Client: The target is an Smr domain-containing protein from the Terrabacteria group, possibly just one domain of it: MSPEINVIGQNVDEAIYIIDKYLDDCTISNISPIRIVHGKGTGKLREGIHAFLKKHPHVKSFRLGTFGEGEMGVTVVELT

The starting design is a 68-residue minibinder: QNLEEEEEFFREYLEEQFELLRKKYSHEEAIRIFKQHVSSFLKEFDEDDEEIKEMFERAFEKLIKELQ

In silico complex, binder last:
């Protein structure tokens, strides 16, 4: 199972649906950390994803990528 | 999302990245490396992202002026 999921080009609701299932699967498989690739854009997708992650029961913490890691186009998530 | 909020987000992101560099490098070296990374990152913006790129550039310019 890949530790990366790409949701570029999707709207927030579509992305959250896909991410929610992916996080459940990764938790079952003990895969952490994982990378969510959402892109730079206007930040709508990023903000929507971050709001979702803040209240997700399997998310321990998350941060944006650093230089060379995908920068602000990527969110790195640590699962419980 | 208004433009001023997004520029402030970029500023906060850049401050965080600089602080990570300062954990490994002196102030002068961190500045040099920071500029290299930002320069490379700016090349990754598409033509359709020009407004976002300009906001990022402004945030960087303000921050680097304060650091130097």

Consultant: Every structure and outcome here is a computed prediction, and none rests on a binding measurement.

Client: In the binder's first helix, Q17 hydrogen-bonds to target T66 and rests against T66 and F67. The binder's loop residue F45 lies against target K40. Is Q17E/F45R predicted to strengthen or weaken the complex?

Consultant: Weaken it. The mutant has no reliably predicted placement, so its contacts are unknown. Arginine might repel target K40, and glutamate lacks the hydrogen-bond donor of glutamine, but either mutation could be responsible. The starting design remains the baseline.

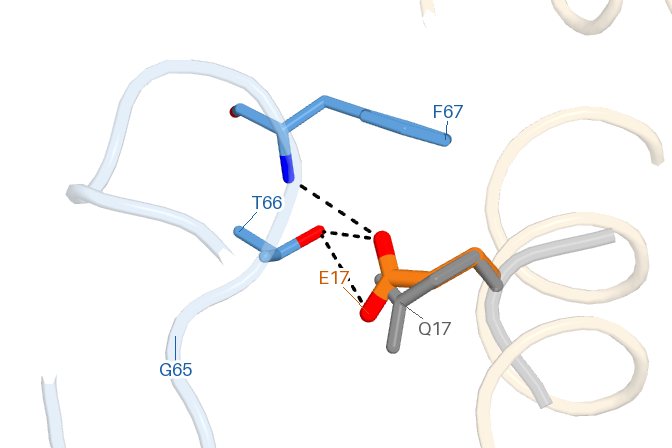
Q17E is shown by target G65, T66 and F67, with the old side chain gray, the new one orange and target residues blue. In every panel, a dashed line is a polar contact in that particular model; the text follows the consensus of the predictions, so the two can differ.

Client: Binder Y13, also in the first helix, touches target L64, E71 and M72 and hydrogen-bonds to the backbone of G65. Up, down or flat: how does Y13W affect predicted binding?

Consultant: Up. Tryptophan keeps all of that and also reaches target T66 and F67, while binder F41 picks up F67 too. The larger ring probably covers this patch more fully, and it still has a hydrogen-bond donor for the backbone. Y13W enters the baseline.

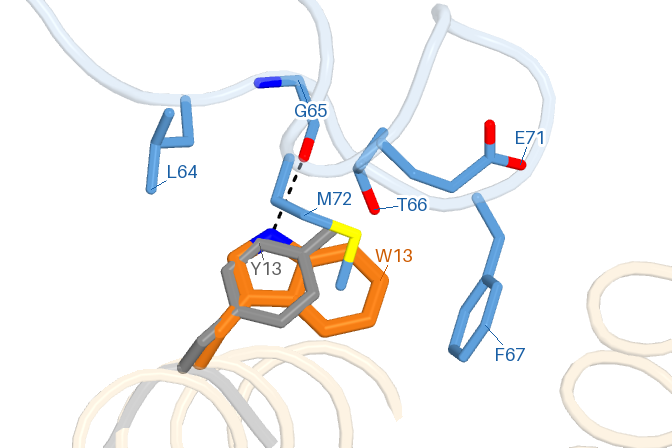
Y13W is shown among target L64, G65, T66, F67, E71 and M72.

Client: Binder F10 in the first helix and F56 in the third both contact target M72. I'm curious whether F10K/F56W is expected to hold the target more firmly than the baseline does.

Consultant: No, about as firmly. Both keep M72. K10 hydrogen-bonds to the backbone of target G41, and W56 to that of K40, among other added contacts. However, K10 sits near the like charge of target R46, and binder F41 loses M72. Gains and costs may cancel, and the baseline stands.

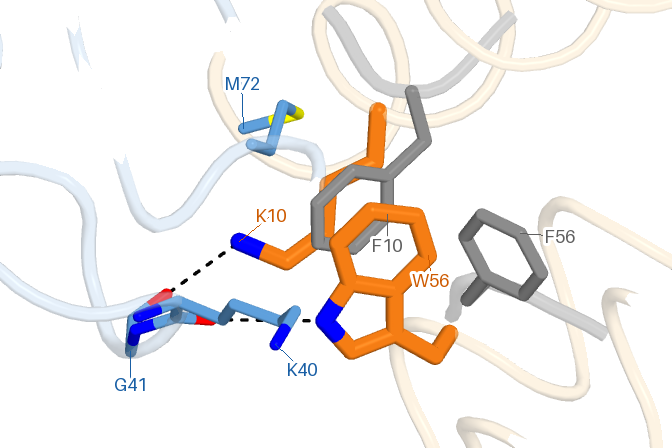
F10K and F56W are shown with target K40, G41 and M72.

Client: Binder F9 lies against target R46, L64 and M72, while F41, in the second helix, meets target K40, F67, E71 and M72. Does F9Y/F41L help or hurt in the predictions?

Consultant: It hurts, so neither is kept. Y9 preserves its neighbors and adds a hydrogen bond to R46, but L41 retains only E71. The likelier cause is that leucine cannot span the surface the ring covers, although the pair doesn't isolate that.

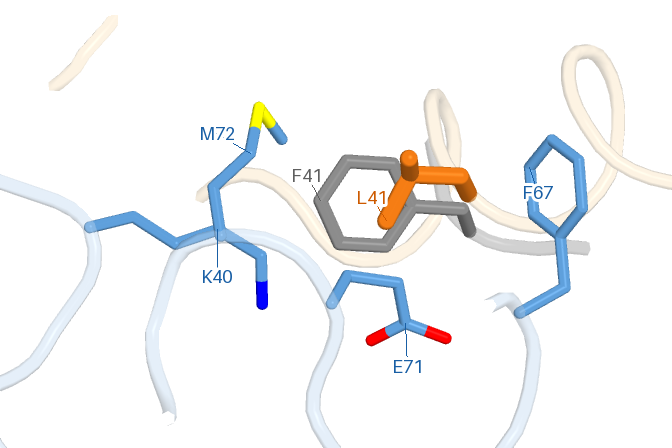
F41L is shown with target K40, F67, E71 and M72.

Client: Binder E6 forms a salt bridge with target R46, V38 touches target F67, and F45 touches target K40. Should we expect E6D/V38E/F45R to strengthen or weaken the complex?

Consultant: Weaken it. The shorter D6 loses the bridge and only grazes target T42, E38 leaves F67, and R45 puts a positive charge beside K40. Any of these could cost something, and they can't be separated here. The baseline is unchanged.

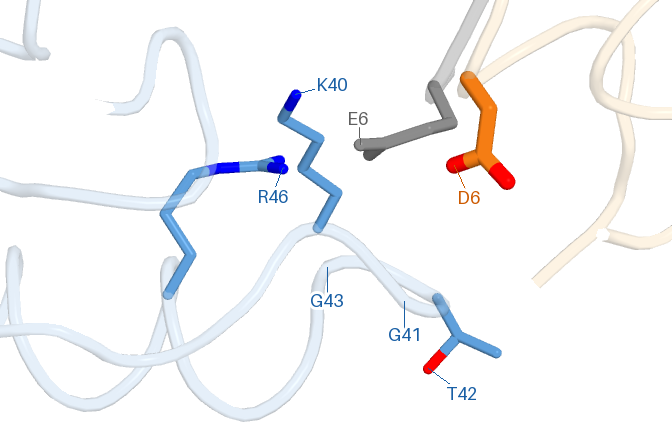
E6D is shown near target K40, G41, T42, G43 and R46.

Client: Now F10S/H37G. Binder F10 contacts target M72, and H37, in the second helix, leans on target F67. Is predicted binding up, down or flat?

Consultant: Up. S10 still touches M72, while G37 hardly reaches F67. Binder E6 gains target T42, and binder F41 loses F67. These contacts don't explain the gain, though evidently neither large side chain is essential. Both mutations join the baseline.

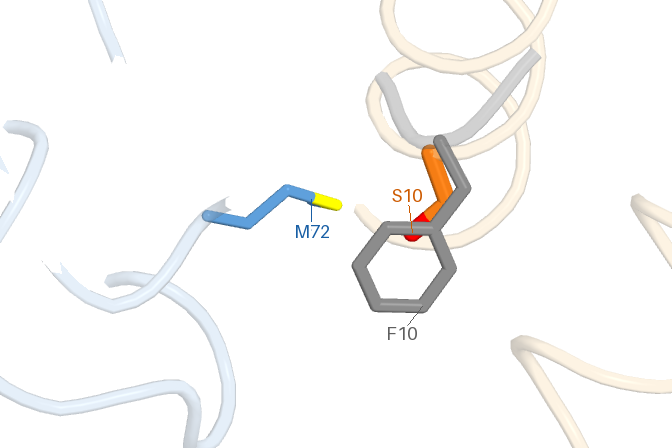
F10S is shown beside target M72.

Client: Binder W13 spans target L64, T66, F67, E71 and M72 and bonds to the G65 backbone. Binder E44 sits near the like charge of target E71, and I52, in the third helix, touches target G41 and T42. Would W13Y/E44K/I52V be predicted to bind more firmly than the baseline?

Consultant: No, far less firmly. K44 makes a salt bridge with E71, but Y13 keeps only L64, E71 and the backbone bond, and V52 loses touch with the target. Binder E6 also gives up T42 and its bridge to R46. Since Y13W helps on its own, reversing it is a likely contributor. Nothing carries forward.

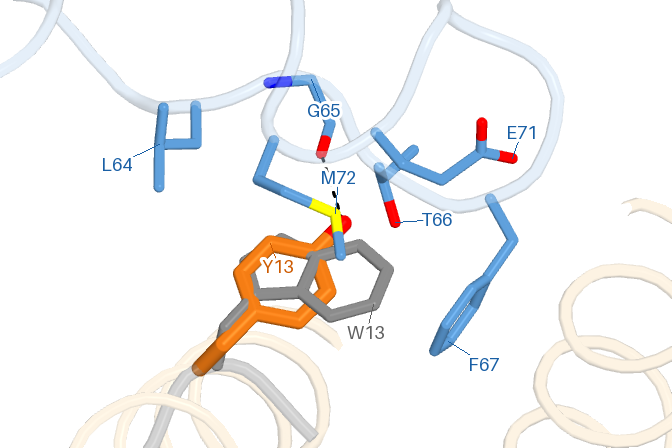
W13Y is shown with target L64, G65, T66, F67, E71 and M72.

Client: What about Q1N/W13Y/E44K? Binder Q1, at the chain's tip, hydrogen-bonds to target E47, and W13 and E44 start from the contacts just described. Is it predicted to help or hurt?

Consultant: It hurts badly. The binder shifts on the target, N1 makes no lasting contact, and Y13 again misses T66, F67 and M72, although K44 bridges to E71. This drop occurs with I52 intact, which adds to the suspicion on W13Y without clearing E44K. We keep the baseline.

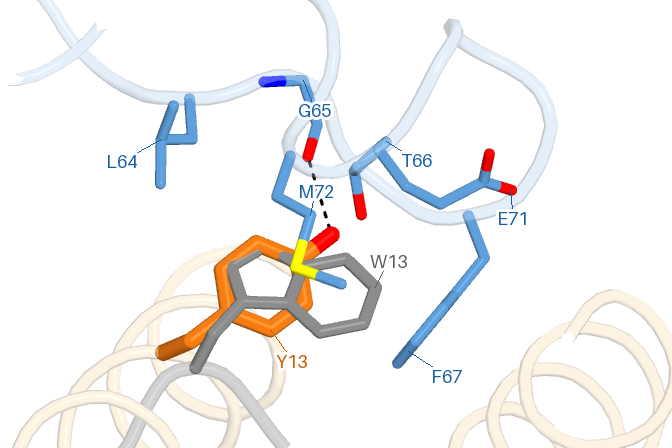
W13Y is shown amid target L64, G65, T66, F67, E71 and M72.

Client: Binder E44 is still close to target E71, and the binder's loop residue D49 has no consistent partner on the target. Does E44K/D49E strengthen or weaken the modelled complex?

Consultant: It strengthens it. K44 replaces a like-charge pairing with a salt bridge to E71, and the longer E49 reaches target K40 for another. Better charge matching is the plausible reason, though the credit can't be divided. It also suggests that E44K is not what spoils the W13Y mutants. Both enter the baseline.

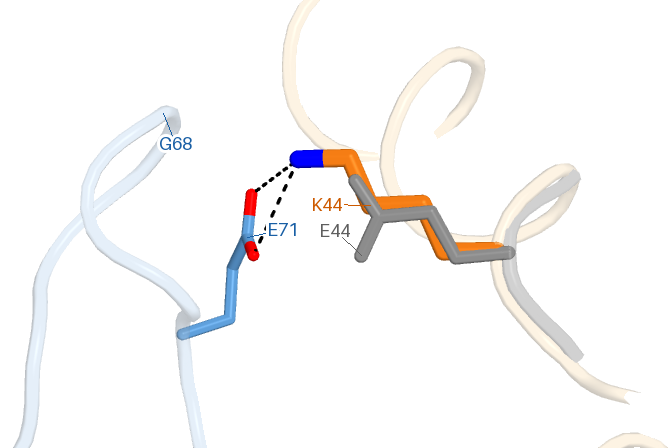
E44K is shown with target G68 and E71.

Client: Binder V38 sits against target F67 from the second helix. Up, down or flat for predicted binding with V38I?

Consultant: Down. I38 still touches F67, but binder W13 loses target T66. The extra methyl group may crowd a snug spot and disturb the fit around the tryptophan. Valine stays.

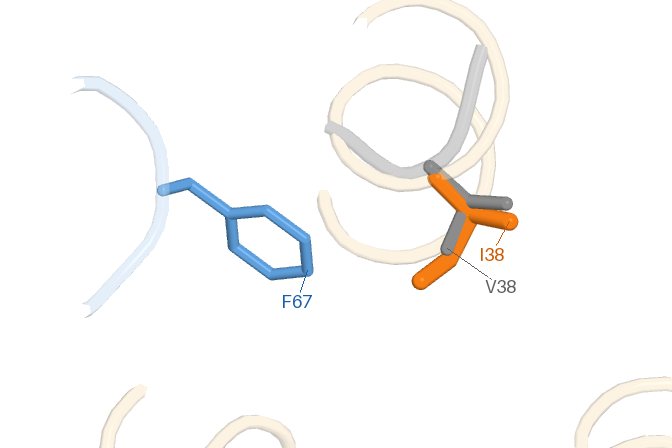
V38I is shown beside target F67.

Client: Binder F9 covers target R46, L64 and M72, and W13 covers the patch around target G65 and M72. Do the predictions have F9E/W13M holding the target more firmly than the baseline?

Consultant: No, much less firmly, and no trustworthy arrangement of the complex emerges. Methionine has neither the broad ring nor the side-chain donor of tryptophan, and glutamate brings charge toward nonpolar L64 and M72. Either could matter, and neither is adopted.

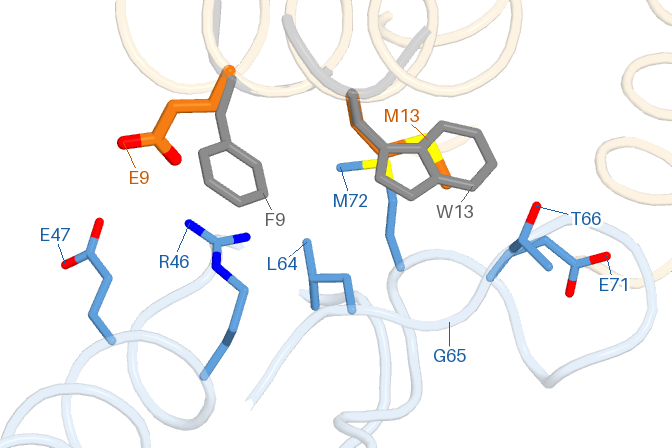
W13M and F9E, laid onto the earlier design's pose, are shown with target R46, E47, L64, G65, T66, E71 and M72.

Client: Binder V38 touches target F67, F41 touches target K40 and E71, and E49 bridges to K40. Is V38N/F41Y/E49Y expected to help or hurt?

Consultant: Hurt, by a large margin. The binder's position is too uncertain to read contacts from. Asparagine may suit the F67 ring poorly, and tyrosine cannot make the salt bridge, but no single mutation can be blamed. The baseline holds.

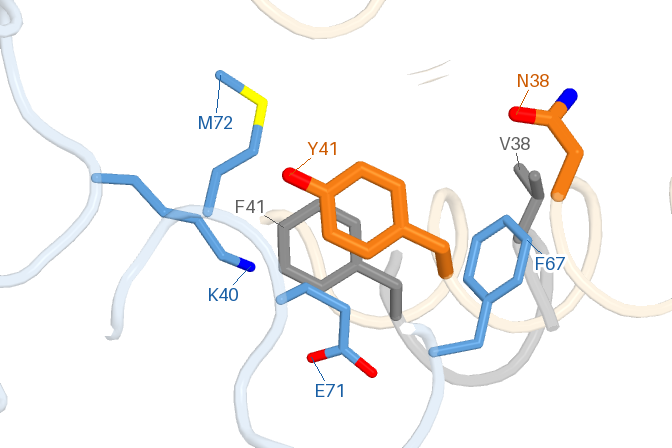
F41Y and V38N are shown with target K40, F67, E71 and M72.

Client: In the binder's first helix, L3 only brushes target T42, and S10 touches target M72. Binder F41 still meets K40 and E71. Is L3F/S10D/F41Y predicted to strengthen or weaken the complex?

Consultant: Strengthen it. D10 keeps M72 and forms a salt bridge with target K40, while binder E49 loses its own. Y41 lies against E71 and M72, and F3 has no stable target contact. The gain may come from a better-placed partner for K40 or from the tyrosine's fit. All three go into the baseline.

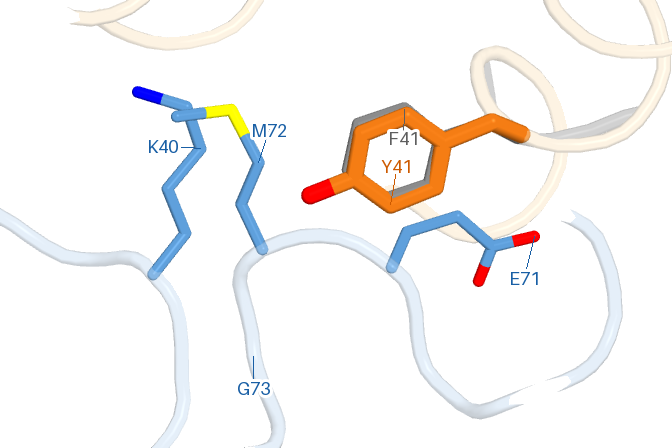
F41Y is shown with target K40, E71, M72 and G73.

Client: Take F9N alone, where the binder's ring rests on target R46, L64 and M72. Does predicted binding go up, down or stay flat?

Consultant: Flat. N9 only skims R46 and M72, and binder Y41 loses M72, yet there is no clear cost. The ring apparently contributes less than its contacts suggest, at least in this baseline, which keeps F9.

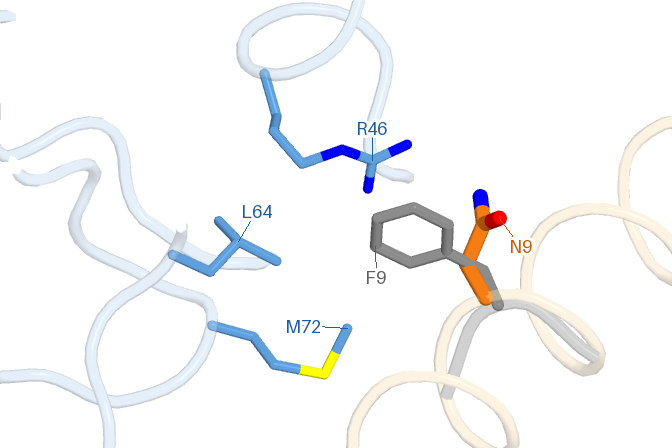
F9N is shown with target R46, L64 and M72.

Client: Binder D10 bridges to target K40 and touches M72. Binder Q17 hydrogen-bonds to target T66 and lies along T66 and F67. I'm curious whether D10T/Q17L gives a firmer predicted hold than the baseline.

Consultant: No, a far weaker one. T10 keeps M72 without the bridge, although binder E49 regains K40. L17 keeps its neighbors without the hydrogen bond, and binder W13 loses T66 and F67. Uncharged residues serve at position 10 in earlier baselines, so I suspect Q17L more, but it isn't isolated. Neither is kept.

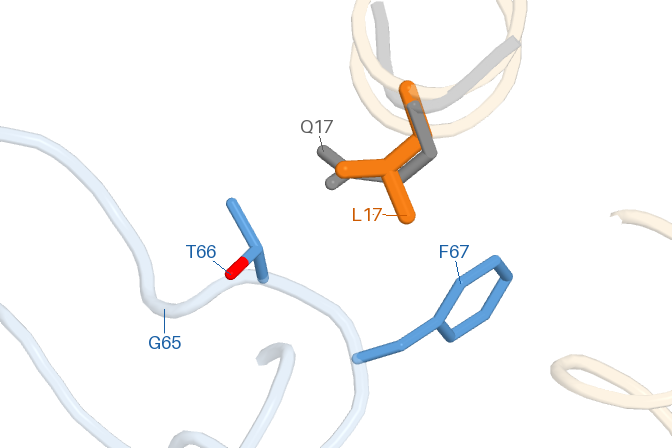
Q17L is shown with target G65, T66 and F67.

Client: Binder W13 still contacts target L64, T66, F67, E71 and M72, with its bond to the G65 backbone. Does W13L help or hurt predicted binding?

Consultant: It hurts severely, leaving no dependable model of the complex, so tryptophan stays. Here a single mutation is responsible. Greasiness alone seems insufficient, as leucine is smaller and its side chain cannot hydrogen-bond.

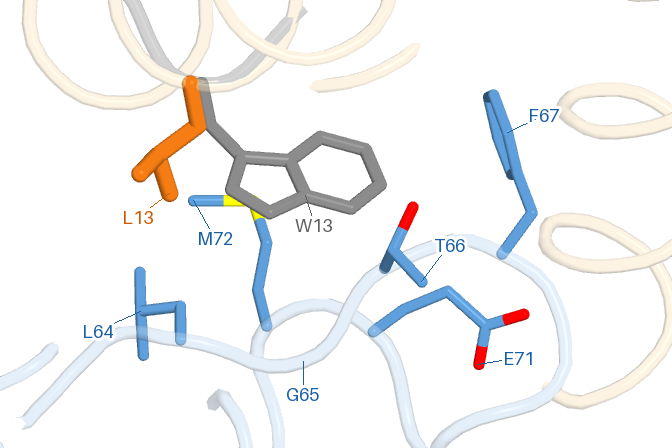
W13L, laid onto the earlier design's pose, is shown with target L64, G65, T66, F67, E71 and M72.

Client: Which design is best overall?

Consultant: The current baseline, which is L3F/F10D/Y13W/H37G/F41Y/E44K/D49E relative to the start. It is predicted to bind far better than the starting design, with a confidently modelled interface: QNFEEEEEFDREWLEEQFELLRKKYSHEEAIRIFKQGVSSYLKKFDEDEEEIKEMFERAFEKLIKELQ

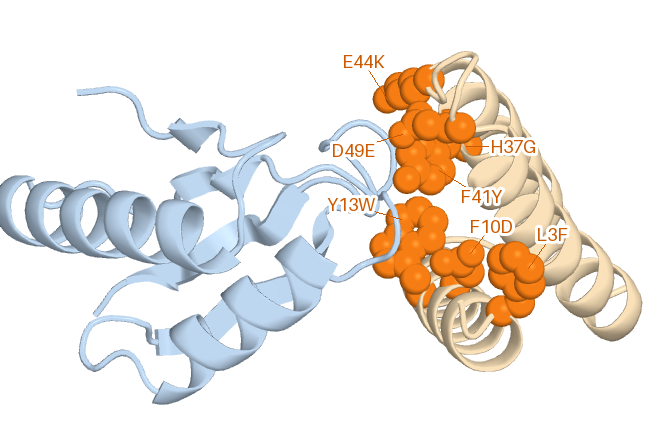
The whole final complex is shown with the target pale blue, the binder pale orange and side chains that differ from the start as orange spheres.

Client: So what does this target want from a binder?

Consultant: Above all, the predictions favor tryptophan at binder position 13, spread over target L64, T66, F67, E71 and M72 and hydrogen-bonded to the G65 backbone. Around it, they favor glutamine at 17 for target T66, compact valine at 38 for F67, and an aromatic ring at 41 for E71 and M72. Binder F34, F45, I52 and F56 complete the nonpolar contact with target F67, K40, G41 and M72, though none is tested alone.

They also favor matched charges, with lysine at binder position 44 facing target E71 and an acid at 10 or 49 facing target K40. Binder positions 9, 10 and 37 tolerate smaller side chains.

The clearest things to avoid are a smaller residue at binder position 13 and the extra bulk of isoleucine at 38. Replacing Q17, or putting a polar residue at 38, leucine at 41 or arginine at 45, also looks unfavorable in the predictions, though that evidence comes only from combined mutations.